The starting design is a 64-residue minibinder with three helices, modelled against a largely helical CZB domain-containing protein from Gammaproteobacteria. All structures and binding verdicts here come from computation, not experiment.

Target: MGSNPAHEASGQIEVLVRQIVAQAQEIKLIIDDNQASAAEVATSSSQIEVVVTQVLTQSGRMQQVIHGAATTSFLNTTKLDHAVWKNTIYRLIDQQHFHEPVSDHRQCRLGKWYVEGQGAELFSHKPAFRELDGPHKQFHESGKAALHAREQDNIKEMVEQLQSMENASMQVVHCIDRLLGSV

Starting binder: DDDDEEEKLKQIYRQNKESNKKLVEELLDEDEDEEFKEELKKIFSGESSKSIKKIIKDVKKKKK

Modelled complex:
């Protein structure tokens, strides 16, 4: 009833060898899957890099569009500011309120932008920017002079200064419109 | 002529009214609400126009 020890050992070795071969085949399949996954990650990383570059380029263009739109909106607002300023001059003359303070050409939003704001930094090389200051100063000075002339009952001077104010207003708007064409 | 300042003020009235109208039209996109556009036109044309008309009336009164 004794089994052959050498035969049993040979059978056990055959089983172990087949198990080792099966494990080696499974490990090879796992390695192949890992290599395929790594290739997919590399492809995805390259595609992400292309998309990120496109987003950065588009973001840069968007920033330039936003800055241009903000400048356009601001300059159009300053045209409105000066129409309101004119209306205030006429109202003060009508109401005979000659001592209510009104801004000079450096104190209004356009004047601040011209001296201290982005105007000087971004537009100082443009002819329309340089041409703006004279009419802008004349506009504010003429309006104030019209108020003073009316206070002194100098109707002729008041009318002359109101005409000068309206003419300067047109020139200011023209200069602003030329700046807007270059934004 | 005694009318020179009055006539100049009437010219200023017309110039001011046309300038305000043009400005309102330029500031409003063509797609903007027509009610908003009309409100802006009323604000600018009405306020300046009323004041200038009163100044003209006062100038006429002082000439007499």
């Amino acid at each position: 009833m004794g089994s052959n020890p050498a035969h049993e050992a040979s059978g056990q070795i055959e089983v172990l060898v087949r198990q080792i071969v099966a494990q080696a085949q499974e490990i090879k399949l796992i390695i192949d899957d890992n290599q395929a996954s790594a290739a997919e990650v590399a492809t995805s990383s390259s595609q992400i890099e292309v998309v990120v570059t496109q987003v950065l380029t588009q973001s840069g263009r968007m920033q330039q569009v936003i800055h241009g739109a903000a400048t356009t909106s601001f300059l159009n607002t300053t045209k409105l500011d000066h129409a309101v300023w004119k209306n205030t001059i006429y109202r003060l003359i009508d109401q005979q309120h000659f001592h209510e303070p009104v801004s000079d050409h450096r104190q209004c939003r356009l004047g601040k932008w011209y001296v201290e704001g982005q105007g000087a930094e971004l537009f100082s090389h443009k002819p329309a920017f340089r041409e703006l200051d004279g009419p802008h100063k004349q506009f504010h000075e003429s309006g104030k002079a019209a108020l003073h002339a009316r206070e002194q009952d100098n109707i002729k001077e008041m009318v002359e200064q109101l005409q000068s104010m309206e003419n300067a207003s047109m020139q200011v708007v023209h200069c602003i419109d030329r700046l807007l064409g270059s934004v | 002529d005694d009318d020179d300042e009055e006539e100049k003020l009437k010219q200023i009235y017309r110039q001011n009214k046309e300038s305000n109208k043009k400005l309102v039209e330029e500031l409003l996109d063509e797609d903007e609400d027509e009610e908003f556009k009309e409100e802006l036109k009323k604000i600018f044309s009405g306020e300046s126009s009323k004041s200038i008309k009163k100044i003209i009336k006062d100038v006429k009164k002082k000439k007499k």

The binder's first helix runs from target Val159 past Tyr90 to Lys79, making hydrogen bonds to Gln163, Glu166 and Asn167 along the way. The second rests its Phe44 on target Leu80 and Ala83, and the third covers target Tyr90, Ile93 and Asp94. Each variant is compared with the baseline, meaning the best design so far. Substitutions are always in the binder.

The first variant combines Glu5 to Asp, Ser19 to Ile and Ser51 to Ala, and it ranks much lower. Binder Glu5 originally lies against target Ile155, Lys156 and Val159, and Ser51 against Tyr90. Asp may be too short for that job, but the variant has no reliable placement to check.

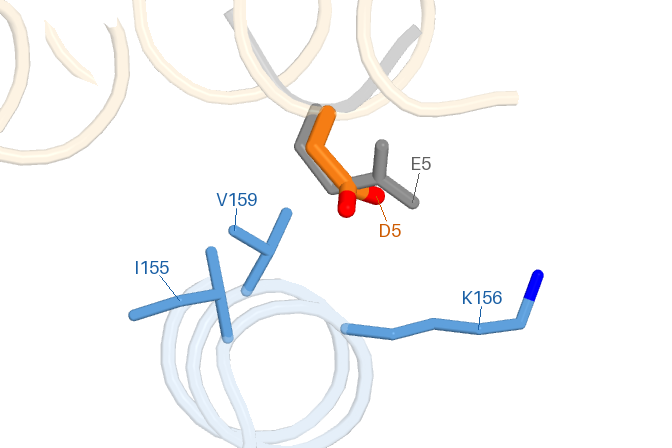
Glu5 to Asp beside target Ile155, Lys156 and Val159, with the old side chain gray, the new one orange and target residues blue. Here and below, any dashes link polar atoms that lie close in one sampled model; a bond that most other predictions lack is treated as absent in the text.

With Ile12 to Phe, Asn16 to Arg and Ser51 to His, predicted affinity is far lower. In the baseline, Ile12 nestles among target Tyr90, Leu162 and Gln163, while Asn16 hydrogen-bonds to Glu166. No convincing complex emerges, perhaps because three larger side chains crowd this region.

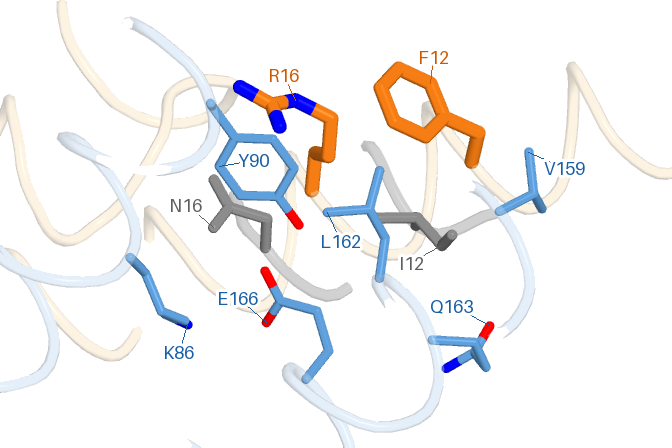
Ile12 to Phe and Asn16 to Arg, overlaid on the earlier pose near target Tyr90, Leu162 and Glu166.

Next come Gln15 to Asp, Asn16 to Thr and Ser48 to Thr, which rank lower. The threonines preserve hydrogen bonds to target Glu166 and Asn87. Asp15, however, loses glutamine's bonds to target Gln163 and Asn167 and its contact with Met170, making shorter reach the likeliest explanation.

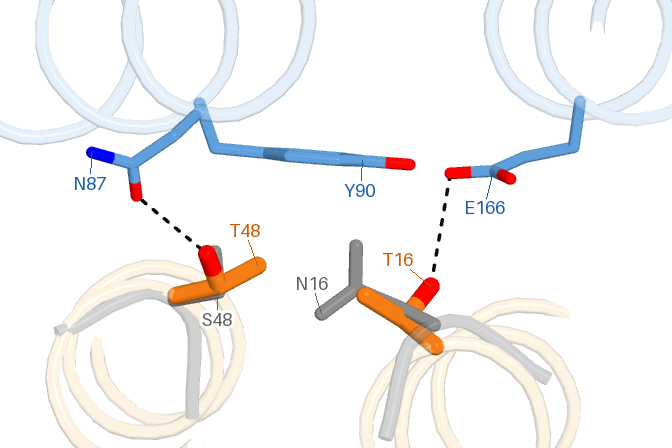
Asn16 to Thr and Ser48 to Thr near target Glu166 and Asn87, with the old binder overlaid on the new pose.

Lys8 to Arg, Ile12 to Leu and Leu23 to Phe give much lower predicted affinity. The original residues touch target Val159, the Tyr90 patch and Lys79, respectively. Each substitution keeps its chemical class, so shape may matter, though the binder's position is too uncertain to say where.

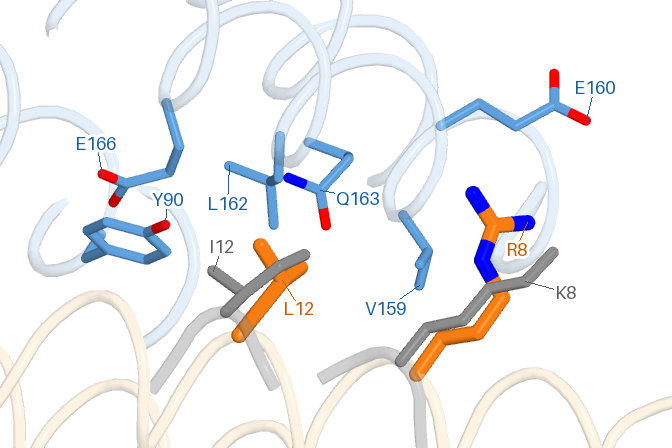
Ile12 to Leu and Lys8 to Arg near target Tyr90, Val159 and Leu162.

Pairing Lys8 to Leu with Ile55 to Phe ranks lower. Leu8 adds contacts with target Glu160 and Gln163, and Phe55 reaches Leu162, but binder Val59 leaves target Ile155. The larger ring may displace the third helix, offsetting the extra packing.

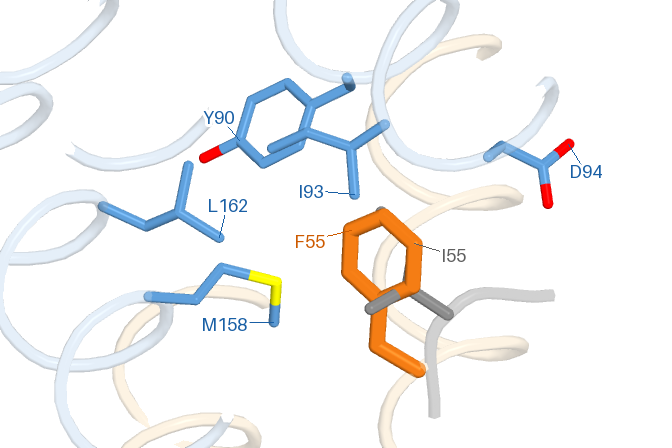
Ile55 to Phe among target Tyr90, Ile93, Asp94 and Leu162.

For Lys8 to Phe plus Leu9 to Phe, predicted affinity is far lower. Both original side chains lean on target Val159. Two adjacent rings may be too bulky there, although no dependable pose shows this.

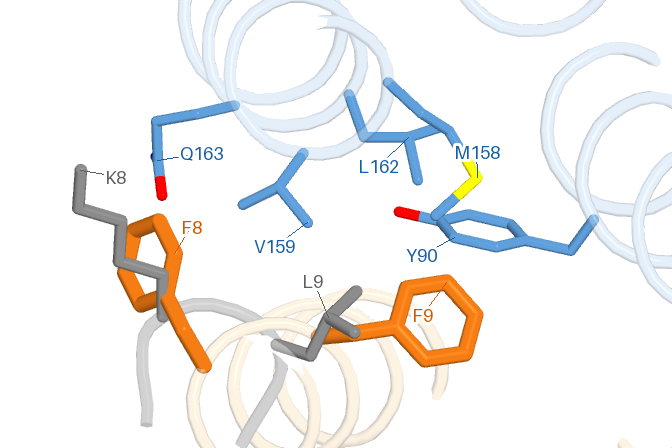
Leu9 to Phe and Lys8 to Phe around target Val159, Leu162 and Gln163.

Leu9 to Phe returns with Ser51 to Asn and Ile52 to Val, ranking much lower. This alters a contact with target Val159 and two with Tyr90, and the binder finds no clear placement. Phe9 is a recurring suspect, but it is never tested alone.

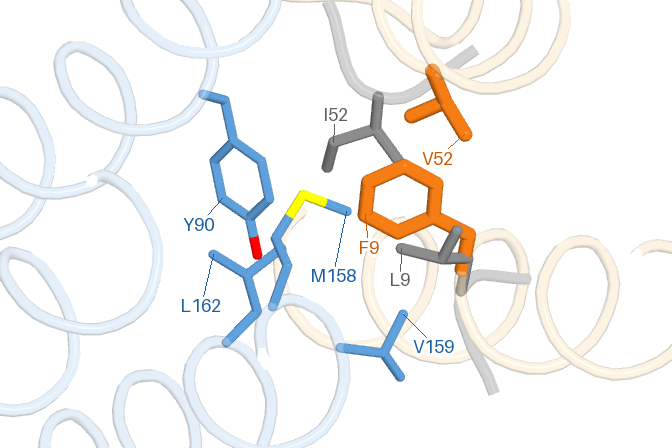
Leu9 to Phe and Ile52 to Val near target Tyr90 and Val159.

With Phe44 to Ile and Ser51 to Ala, predicted affinity is higher. Ile44 gives up the ring's contacts with target Leu80 and Ala83, while Ala51 stays against Tyr90. Alanine favors helices and suits an aromatic face, and removing the ring might let the second helix settle differently. Neither can be credited separately, and both enter the baseline.

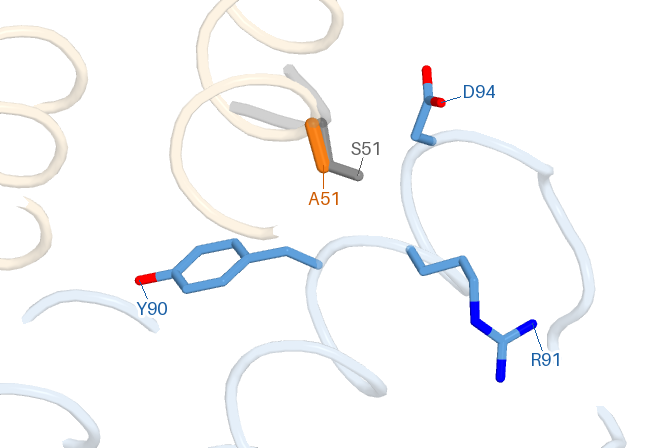
Ser51 to Ala beside target Tyr90, Arg91 and Asp94.

Leu23 to Tyr with Glu47 to Lys ranks far lower. Binder Leu23 now touches target Leu80 as well as Lys79, whereas Tyr23 keeps only Lys79. Position 47 has no stable contact either way, so lost hydrophobic packing is a plausible cause, though the charge reversal could contribute.

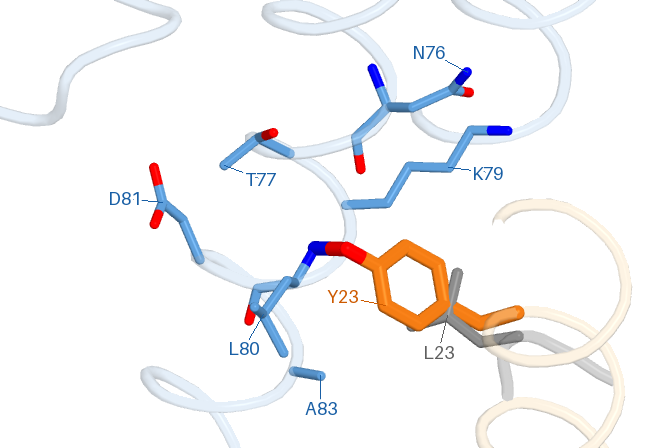
Leu23 to Tyr near target Lys79, Leu80 and Ala83.

Predicted affinity is much lower for Leu9 to Glu with Glu39 to Arg, and the pose becomes unreliable. Glu9 puts a charge where leucine met hydrophobic target Val159. Binder Glu39 has no persistent contact in this baseline, but arginine there could be repelled by nearby target Arg109.

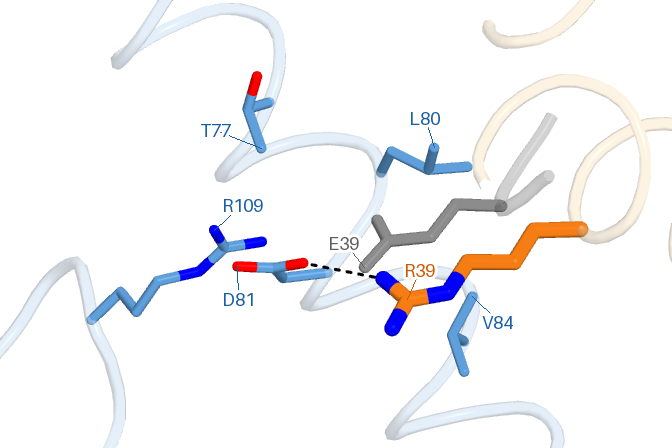
Glu39 to Arg near target Asp81, Val84 and Arg109.

The combination of Glu5 to Asp, Asn20 to Asp and Leu23 to Val ranks far lower. Asp20 gains a salt bridge to target Lys86, but Asp5 loses Ile155 and Val159, and Val23 loses Leu80. The new charge pair apparently cannot compensate for thinner packing at both ends of the helix.

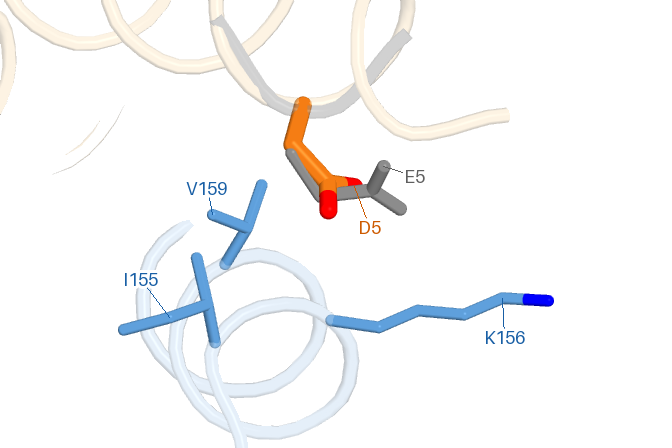
Glu5 to Asp next to target Ile155, Lys156 and Val159.

Leu23 to Trp and Ile55 to Lys leave predicted affinity much lower, with no trustworthy complex. Tryptophan may not fit leucine's place on target Lys79 and Leu80, and lysine brings charge to a spot where isoleucine covered Ile93.

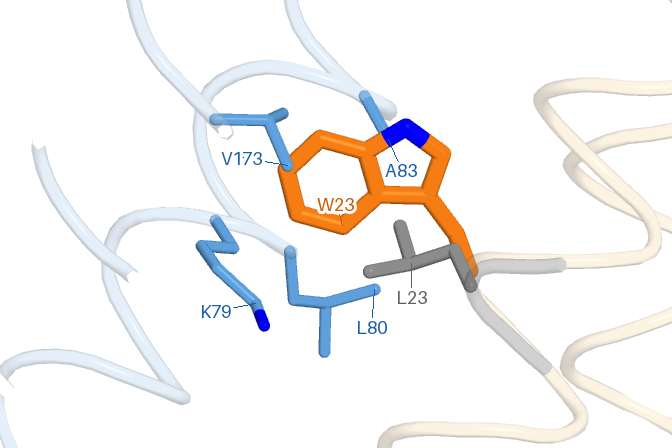
Leu23 to Trp near target Lys79, Leu80 and Ala83.

Lys8 to Gln, Asn20 to Asp and Lys54 to Arg together rank higher and are carried forward. Gln8 still touches target Val159, Arg54 keeps the salt bridge to Asp94, and Asp20 only grazes Ala83 and Lys86. A better charge match near target Lys86 is conceivable, but these nearly unchanged contacts do not explain the gain.

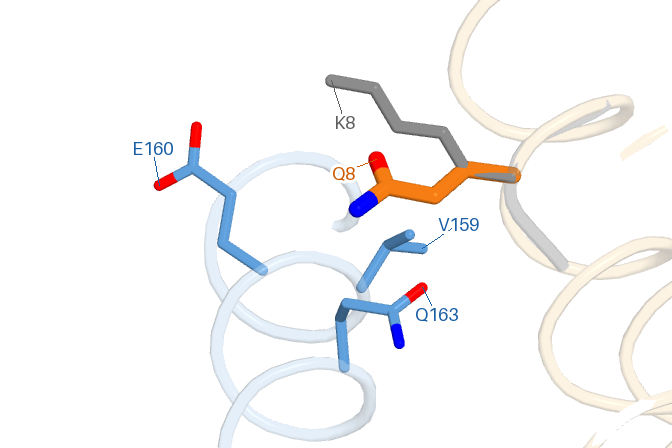
Lys8 to Gln beside target Val159, Glu160 and Gln163.

After Leu27 to Phe, Glu47 to Gly and Val59 to Ile, predicted affinity is far lower. Phe27 retains target Asn76 and Leu80, and Ile59 retains Ile155. Elsewhere, binder Phe36 comes away from Asn76 and Leu80, and binder Leu40 from Leu80. The new ring or the flexible glycine may unsettle the second helix.

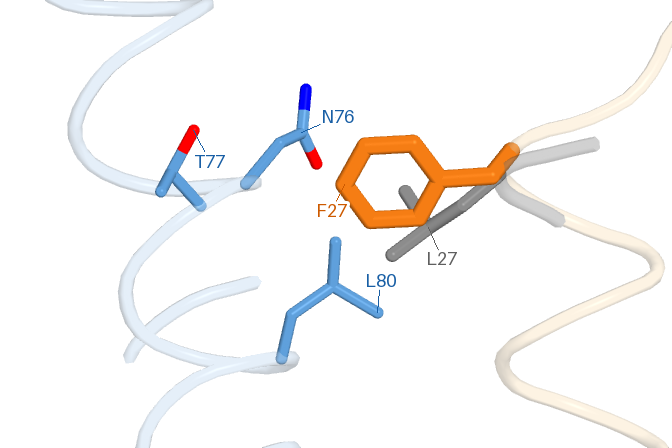
Leu27 to Phe beside target Asn76, Thr77 and Leu80.

A variant carrying Glu5 to Asp, Ser19 to Ile and Lys42 to Glu ranks much lower. Ile19 gains target Met170, but Asp5 misses Val159 and Glu42 loses lysine's faint contact with Val84 and Asn87. Binder Phe36 and Leu40 again leave target Leu80, suggesting that this packing matters.

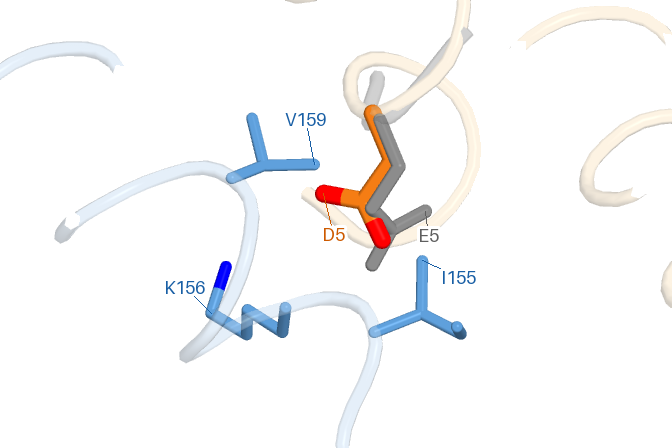
Glu5 to Asp alongside target Ile155, Lys156 and Val159.

With Gln8 to Lys, Leu23 to Ala and Leu40 to Pro, predicted affinity is much lower. Lys8 keeps target Val159, but Ala23 only brushes Lys79 and Leu80, and Pro40 loses Leu80 and probably distorts its helix. New hydrogen bonds to target Asn87 do not appear to make up for this.

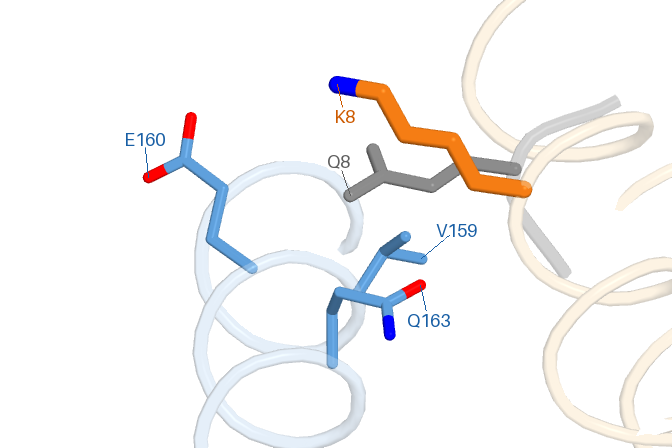
Gln8 to Lys near target Val159, Glu160 and Gln163.

The best design overall carries Lys8 to Gln, Asn20 to Asp, Phe44 to Ile, Ser51 to Ala and Lys54 to Arg. It ranks far higher than the start, with a confidently predicted interface.

Final binder: DDDDEEEQLKQIYRQNKESDKKLVEELLDEDEDEEFKEELKKIISGESSKAIKRIIKDVKKKKK

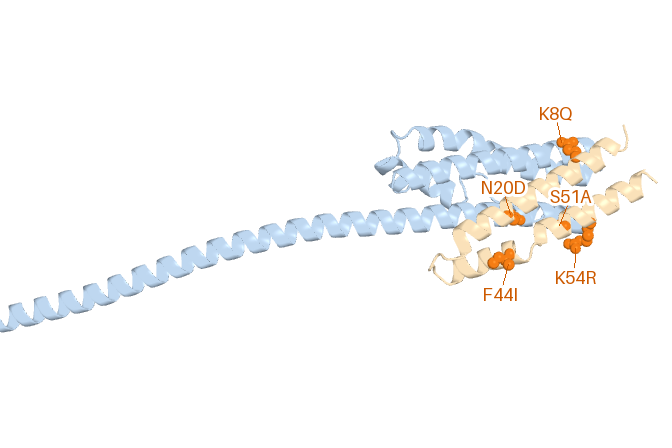
The whole final complex, with the target pale blue, the binder pale orange and side chains that differ from the start as orange spheres.

Its second helix is now broadly engaged: binder Phe36, Glu39, Leu40 and Ile43 cover the surface around target Leu80 and Val84, and binder Glu35 and Glu39 form salt bridges with target Arg109.

Since substitutions always came in groups, advice on single positions is inference. The predictions favor medium-sized aliphatic side chains on the target's hydrophobic patches: binder Leu9 on Val159, Ile12, Ile52 and a small Ala51 on Tyr90, Ile55 on Ile93, and Leu23, Leu27 and Leu40 on Leu80, joined there by Phe36. They also favor sufficient reach in polar residues, with binder Glu5 spanning target Ile155 to Val159 and Gln15 bonding to Gln163 and Asn167. Binder Asn16 supplies a hydrogen bond to target Glu166, and Arg54 a positive partner for Asp94.

They disfavor new aromatic rings at these packed sites, charge at binder positions 9 and 55, shortening at 5, 15 or 23, and proline or glycine within helices. Above all, they favor keeping the packing around target Leu80, Tyr90 and Val159 intact over gaining an extra contact elsewhere.